Scientist: The target is a HEAT repeat protein from Zetaproteobacteria, possibly just one domain of it: MVEEFANDEERTLFLLETLLNKNESLQLRDSAATYLGHHDSDKALKSLIECACNDHEDARLLTACGDAIAEIWDRNKNFDIDVVLAQVAIPAQLEIRGWINSK

The starting binder is an antibody Fv: VH: EVQLVESGGGLVQPGGSLRLSCAASGFTLPYYSIHWVRQAPGKGLEWVAVILPGLDLTAYADSVKGRFTISADTSKNTAYLQMNSLRAEDTAVYYCARSSPDPSQREVYWGQGTLVTVSS VL: DIQMTQSPSSLSASVGDRVTITCRASQDIYSSLAWYQQKPGKAPKLLIYSADDLESGVPSRFSGSGSGTDFTLTISSLQPEDFATYYCQQTYDASWTFGQGTKVEIK

This is the structural model for those sequences.
């Protein structure tokens, strides 16, 4: 039974734990990445990058992490996305570059 | 006003070590990236390393991997380049530079440089 | 690794001349290209970013053009203070690479 969260920080902690738990279903981890992309938390961004840097993760999940990272960046433009691009696995990299190049 | 001031350059023997500092003002780490770029006497510009301090992300040129380490202390608003196993070809003016967080607006701010001479 | 090839490596010109310097990237870098001016003993000075955007305080005689792989810096009427070395830089990857430089000398 999952209780309702008392605040956004507790929700964010649950989502990042779900994202980084390799024993969770791919569907739940993908959803966690999507929801983390809606938050401007440093912890959300760092967890997305951690997942996105792991070449062994499923390509669908890596794409979802890339999309979420790009969404956070596009809202705020407050970190150097190029350094992130240098680190992440290819499916995430392609997604992020798609966001940047769509202009 | 954005300013970057390098320090720590000097004369060092081959095989020696030196630590460069890049003191930043007019902005705060950690979400701006700091690059080190060097220029050997009479030569062009060569990228060395980058750090994005808030996300603990680094990258290095192949010519310095394993010998140089870039780091930052956000409490001092300062980036560092630890240079080990120095060689004559590392002789250069070392610049630090800050890039924009927005890749569509590629403004870059440079320090004035610090000279490193590797000679017997 | 994105290679930047700059041409010419040097040129001689007179005050008032139109000067053109070209830069070619080894792959598509879209508009992620900067131009710098450097004088002896000084840090590089940013002139142009994003291929054609003039940096604040840079004279309007400087202009940039191009996208993709082929880029050009133009000085419409060379002034005495423009004798310097010019570099292009790709900013597409965080692993920056620079052209080898173009030295513009007085004739």
């Amino acid at each position: 039974m999952v209780e309702e969260f008392a605040n956004d920080e507790e929700r964010t902690l649950f989502l990042l734990e779900t994202l980084l738990n390799k024993n969770e279903s791919l569907q739940l981890r993908d959803s966690a990445a999507t929801y983390l992309g809606h938050h401007d938390s440093d912890k959300a961004l760092k967890s997305l990058i951690e997942c996105a840097c792991n070449d062994h993760e499923d390509a669908r999940l890596l794409t979802a992490c890339g999309d979420a990272i790009a969404e956070i960046w596009d809202r705020n433009k407050n970190f150097d996305i190029d350094v992130v691009l240098a680190q992440v696995a290819i499916p995430a990299q392609l997604e992020i570059r798609g966001w940047i190049n769509s202009k | 006003e954005v300013q970057l001031v390098e320090s720590g350059g000097g004369l060092v023997q081959p095989g020696g070590s030196l630590r460069l500092s890049c003191a930043a003002s007019g902005f705060t780490l950690p979400y701006y990236s700091i690059h080190w770029v060097r220029q050997a006497p009479g030569k062009g510009l060569e990228w060395v390393a980058v750090i994005l301090p808030g996300l603990d992300l680094t990258a290095y040129a192949d010519s310095v991997k394993g010998r140089f380490t870039i780091s930052a202390d956000t409490s001092k608003n300062t980036a560092y380049l630890q240079m080990n196993s120095l060689r004559a070809e590392d002789t250069a003016v070392y610049y630090c530079a800050r890039s924009s967080p927005d890749p569509s607006q590629r403004e870059v701010y440079w320090g004035q440089g610090t000279l490193v001479t590797v000679s017997s | 690794d994105i290679q930047m090839t700059q041409s010419p490596s040097s040129l001689s010109a007179s005050v008032g001349d139109r000067v053109t310097i070209t830069c070619r990237a080894s792959q598509d870098i879209y508009s992620s290209l900067a131009w710098y001016q450097q004088k002896p003993g000084k840090a590089p000075k940013l002139l142009i970013y994003s291929a054609d955007d003039l940096e604040s305080g840079v004279p309007s005689r400087f202009s940039g053009s191009g996208s993709g792989t082929d880029f050009t810096l133009t000085i419409s009427s060379l002034q005495p203070e423009d004798f310097a070395t010019y570099y292009c830089q790709q900013t597409y990857d965080a692993s920056w690479t620079f052209g080898q430089g173009t030295k513009v000398e007085i004739k």

Where do they meet?

Colleague: On target helices carrying L45, K46, I49, W73, D74, I81 through Q87, R97 and I100, plus the loop from K77 to D80. Target residues have no prefix, while H: and L: mark the heavy and light chains, each numbered sequentially. All structures and binding effects here are computed estimates, untested by experiment. We compare each mutant with the reference, the leading design at that point.

Scientist: What does H:L52S do in CDR-H2?

Colleague: It ranks about the same, so the reference stands. Leucine lies against D80 and V83, whereas serine reaches only V83, and H:L55 loses K46. The leucine's bulk seems dispensable here.

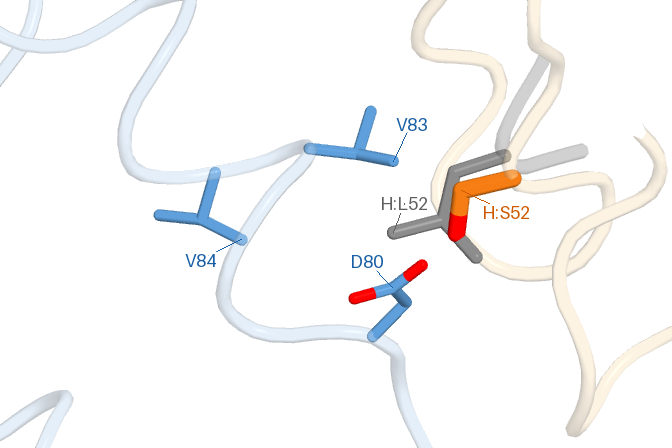
H:L52S beside D80, V83 and V84, with the old side chain gray, the new one orange and target residues blue. In every panel, a dashed line is a polar contact in that particular model; some don't hold up in repeat predictions, and the text doesn't count them.

Scientist: And H:S33T in CDR-H1?

Colleague: That mutant ranks far worse. The serine sits against D80 and hydrogen-bonds to it, but with threonine the complex cannot be modeled reliably. Threonine keeps a hydroxyl, so its extra methyl may crowd a tight spot.

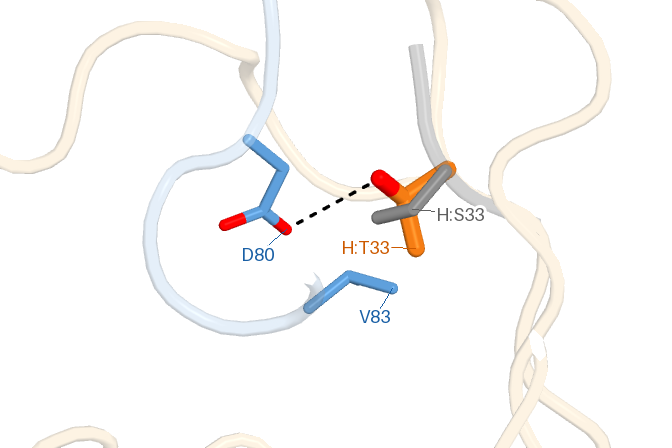
H:S33T with target residues D80 and V83.

Scientist: Suppose we pair H:L57I with H:S104W, in CDR-H3.

Colleague: The pair ranks worse. Isoleucine keeps the leucine's contacts with V83, V84 and Q87 and adds I49. Tryptophan reaches I100 and K103, where serine had no consistent partner. However, H:D102 leaves K77, and L:D93 loses its salt bridge to R97. Those losses may outweigh the added packing, though neither swap can be blamed individually.

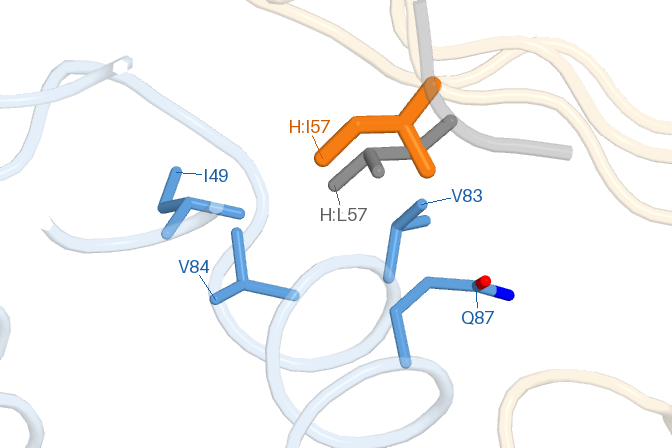
H:L57I among I49, V83, V84 and Q87.

Scientist: How about H:S104R with L:Y92T, in CDR-L3?

Colleague: This ranks better and becomes the reference. Arginine's long side chain lies along W73, I100 and K103, despite the positive K77 nearby. Threonine gives up tyrosine's packing against R97 but keeps the backbone hydrogen bond.

Nearby, L:D93 gains A86 and L:A94 forms a backbone-to-backbone hydrogen bond with D82, suggesting that the light-chain loop settles more closely. H:D56 also gains a salt bridge to K46, while contacts with I49, Q87 and N101 drop away. This mutant alone cannot divide the credit between the swaps.

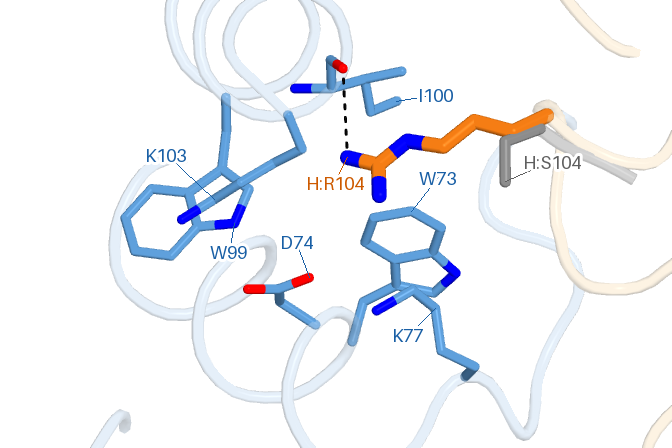
H:S104R with W73, D74, K77, I100 and K103.

Scientist: What comes of H:D102Q in CDR-H3 together with L:T92W?

Colleague: They rank far worse. Glutamine still touches K77 but lacks the negative charge that complements a lysine. Tryptophan keeps the backbone bond to R97 and adds packing there, yet the L:D93 contact with A86 and the L:A94 backbone bond to D82 disappear. Either the lost charge or a displaced loop could be responsible.

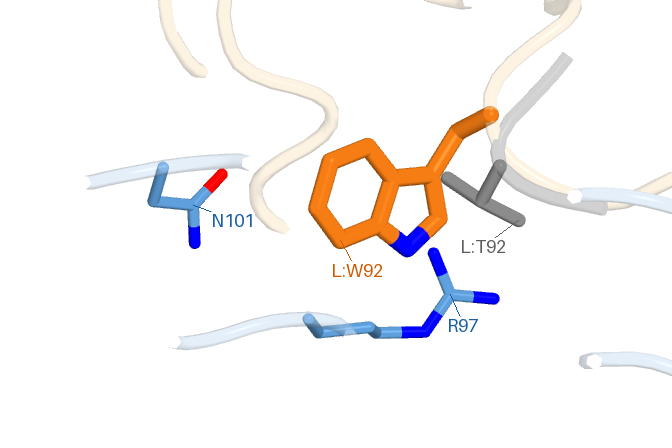
L:T92W near R97 and N101.

Scientist: Take H:Y31D in CDR-H1 and H:S100G in CDR-H3.

Colleague: Together they rank better, and both enter the reference. Tyrosine rested against N78, while aspartate only grazes N78, F79 and D80. Glycine, like the serine before it, just brushes D80.

The gains are elsewhere: H:P101 meets K77 and forms a backbone-to-backbone hydrogen bond with I81, and H:L57 recovers Q87, although the H:D56 salt bridge goes. Glycine's flexibility may help seat the neighboring proline, but its effect is not isolated.

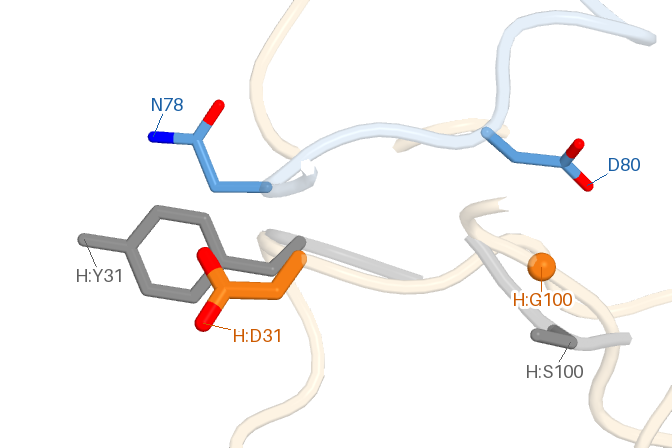
H:Y31D and H:S100G near N78 and D80.

Scientist: Where do H:L52V and H:G100Y leave us?

Colleague: With a mutant that ranks far worse. Valine retains F79 and V83 but loses D80, and tyrosine finds no lasting partner. H:P101 loses its bond to I81, and L:D93 leaves L85 and A86. A large ring replacing glycine could distort CDR-H3, though valine may contribute too.

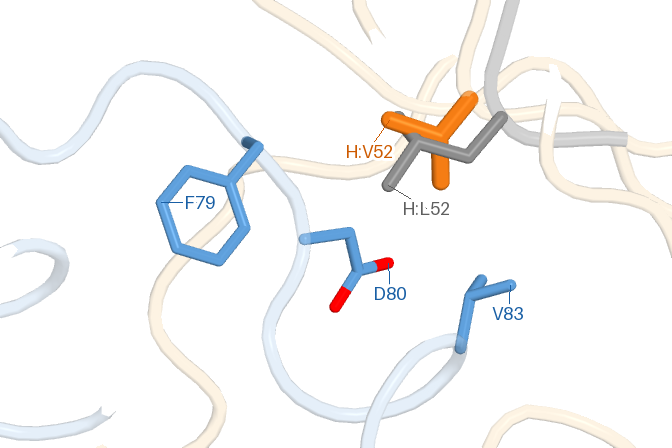
H:L52V with F79, D80 and V83.

Scientist: What about H:P101T alone?

Colleague: It ranks worse. Threonine keeps the backbone bond to W73 and the F79 contact. It also touches D80 and trades packing against K77 for a hydrogen bond to that residue's backbone. But the I81 bond is gone. Proline's ring restricts the backbone, and probably holds a useful loop shape.

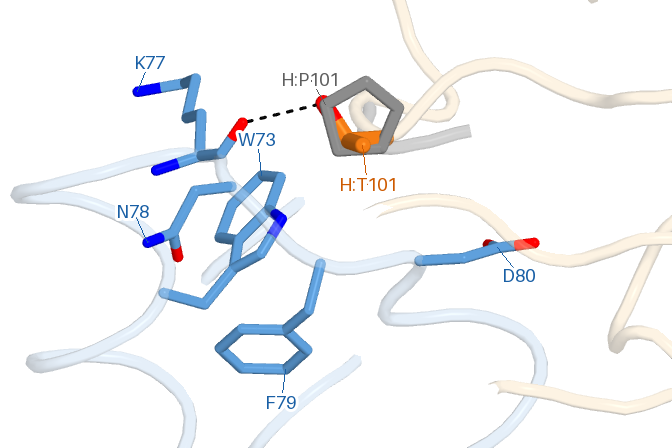
H:P101T with W73 and the K77 to D80 loop.

Scientist: How does H:R104E fare with L:A94S in CDR-L3?

Colleague: Far worse than the reference. There, the arginine lies against W73 and I100 and forms a salt bridge with D74. Glutamate merely skims I100, and the H:P101 bond to I81 is lost, as is the H:L52 contact with F79. The light-chain serine preserves alanine's contacts with D82 and V83, including the backbone bond. The charge reversal is the more visible disruption, but the effects are mixed.

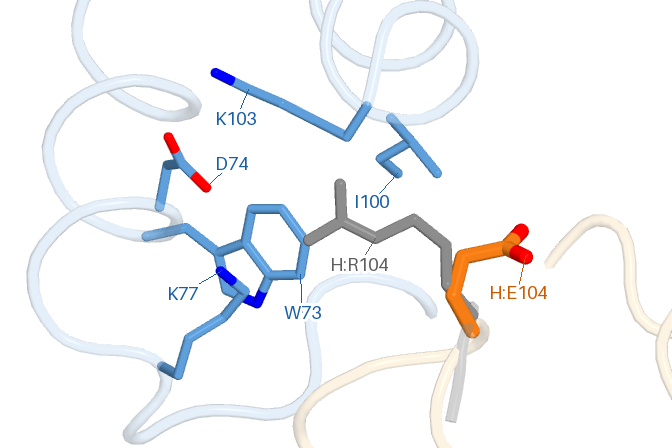
H:R104E with W73, D74, K77, I100 and K103.

Scientist: Consider H:S99N and H:G100L, both in CDR-H3.

Colleague: That combination ranks worse. Asparagine replaces a faint D80 contact with a hydrogen bond to D82, while leucine hardly reaches D80, just like glycine. The contacts do not explain the decline, though losing glycine's flexibility might.

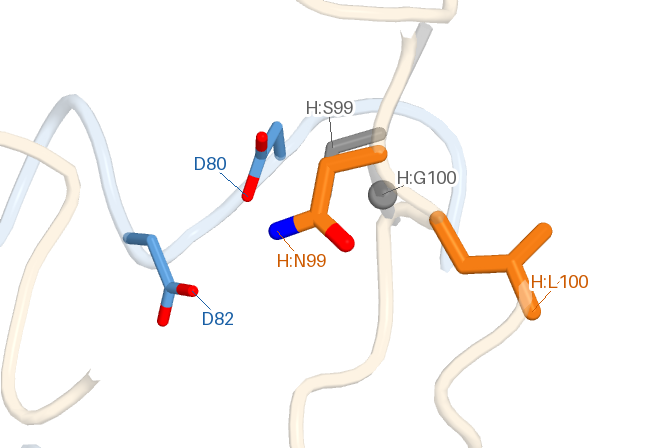
H:S99N and H:G100L beside D80 and D82.

Scientist: And H:S33D with H:L52I?

Colleague: The mutant ranks far worse. No trustworthy complex emerges, so we cannot say what replaces the serine's hydrogen bond or the leucine's packing against F79, D80 and V83. Aspartate would put a negative charge beside D80, a plausible source of repulsion, but isoleucine is not tested separately.

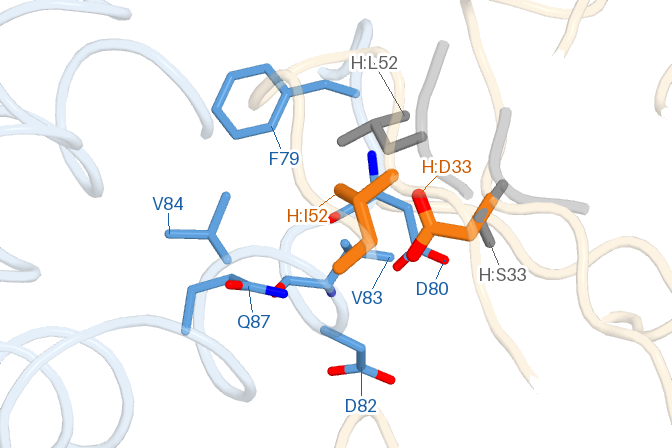
H:L52I and H:S33D laid onto the earlier design's pose, with F79, D80, D82, V83, V84 and Q87.

Scientist: What happens with H:L55E and H:A59S in CDR-H2?

Colleague: They also rank far worse. Leucine covers L45, K46 and F79, whereas glutamate keeps only L45 and makes no salt bridge to K46. At H:59, either residue has only a glancing contact with Q87. The likelier cost is placing a charge on a largely hydrophobic patch.

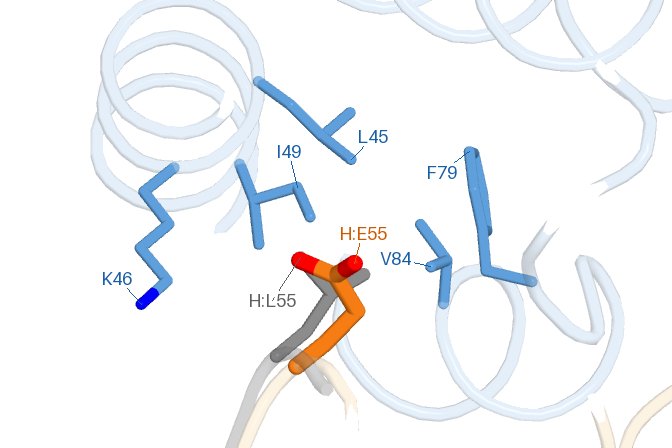
H:L55E with L45, K46, I49, F79 and V84.

Scientist: What does H:R104E do by itself?

Colleague: It ranks worse, though less severely than with L:A94S. Again the W73 contact and D74 salt bridge vanish, I100 is only grazed, and H:P101 loses the I81 bond while gaining N78. Arginine's reach and positive charge appear to suit this spot despite K77. The comparison also suggests that L:A94S adds a cost its contacts do not reveal.

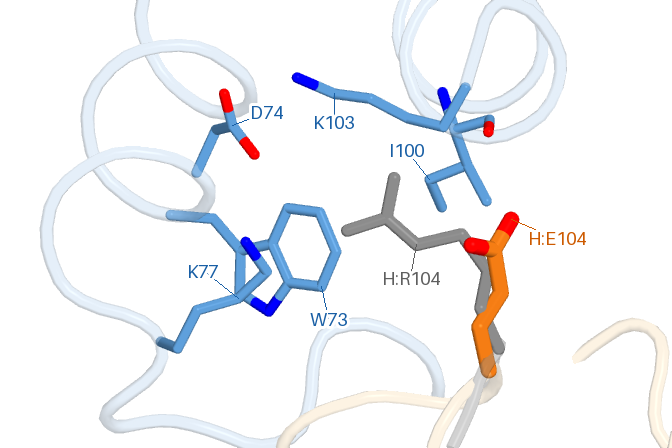
H:R104E near W73, D74, K77, I100 and K103.

Scientist: And H:L52S on the current reference?

Colleague: Here it ranks better and is carried forward. Serine keeps V83 and gives up F79 and D80. H:D31 settles against N78, and H:L55 exchanges K46 for I49, while H:L57 loses Q87 and H:R106 loses its salt bridge to D82. A smaller residue may let the loops resettle, but the contacts offer no clear explanation. Since this swap made no real difference earlier, its value evidently depends on the surrounding sequence.

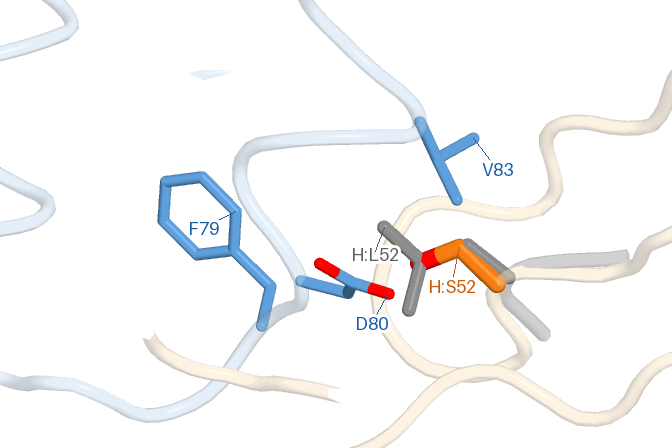
H:L52S with F79, D80 and V83.

Scientist: What about L:T92Y, restoring the original tyrosine?

Colleague: The reversal ranks worse, so threonine stays. Tyrosine keeps the backbone bond to R97 and adds packing and another hydrogen bond there. Yet L:D93 loses L85 and A86, and L:A94 loses its backbone bond to D82. This echoes the tryptophan mutant, suggesting that a large ring here engages R97 at the expense of the rest of the loop.

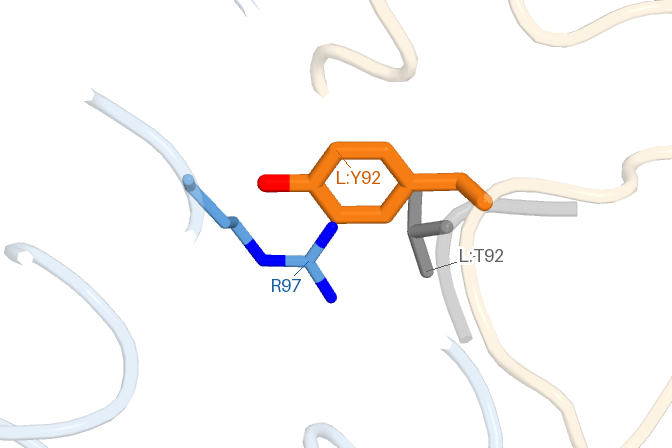
L:T92Y beside R97.

Scientist: Which design comes out ahead overall?

Colleague: The one carrying H:Y31D, H:L52S, H:S100G, H:S104R and L:Y92T. It ranks far better than the start, and its predicted interface is confident. Its sequence is: VH: EVQLVESGGGLVQPGGSLRLSCAASGFTLPDYSIHWVRQAPGKGLEWVAVISPGLDLTAYADSVKGRFTISADTSKNTAYLQMNSLRAEDTAVYYCARSGPDPRQREVYWGQGTLVTVSS VL: DIQMTQSPSSLSASVGDRVTITCRASQDIYSSLAWYQQKPGKAPKLLIYSADDLESGVPSRFSGSGSGTDFTLTISSLQPEDFATYYCQQTTDASWTFGQGTKVEIK

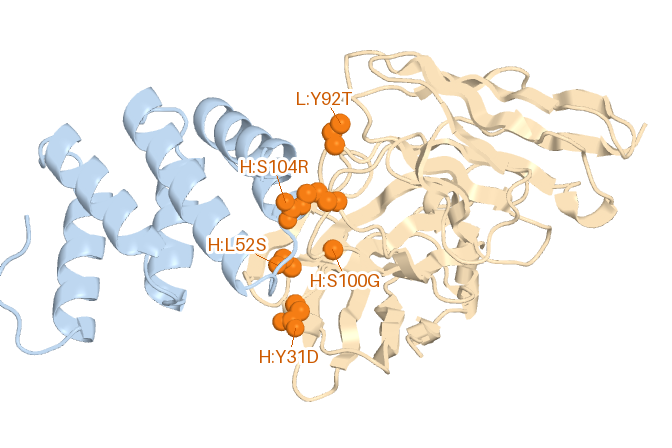
The whole final complex, with the target pale blue, the binder pale orange and side chains that differ from the start as orange spheres.

Scientist: So what does this target want from a binder?

Colleague: Around D80 and V83, the predictions favor small residues: serine at H:33 for its hydrogen bond, and serine at H:52 in this background. Hydrophobic side chains suit H:55, against L45, I49 and F79, and H:57, against V83.

In CDR-H3, they favor glycine at H:100 and proline at H:101, whose backbone bonds to W73 and I81. H:P103 nestles among W73, I81 and I100. The charges are complementary, with H:D102 pairing with K77 and H:R104 with D74. In CDR-L3, a compact threonine at L:92 and alanine at L:94 go with backbone bonds to R97 and D82.

They disfavor threonine at H:33, glutamate at H:104 and aromatic bulk at L:92. Acids at H:33 or H:55 and large residues at H:100 also look unfavorable, though they appear only in paired swaps. Above all, be wary of an extra side-chain contact that costs a loop its backbone hydrogen bond to the target.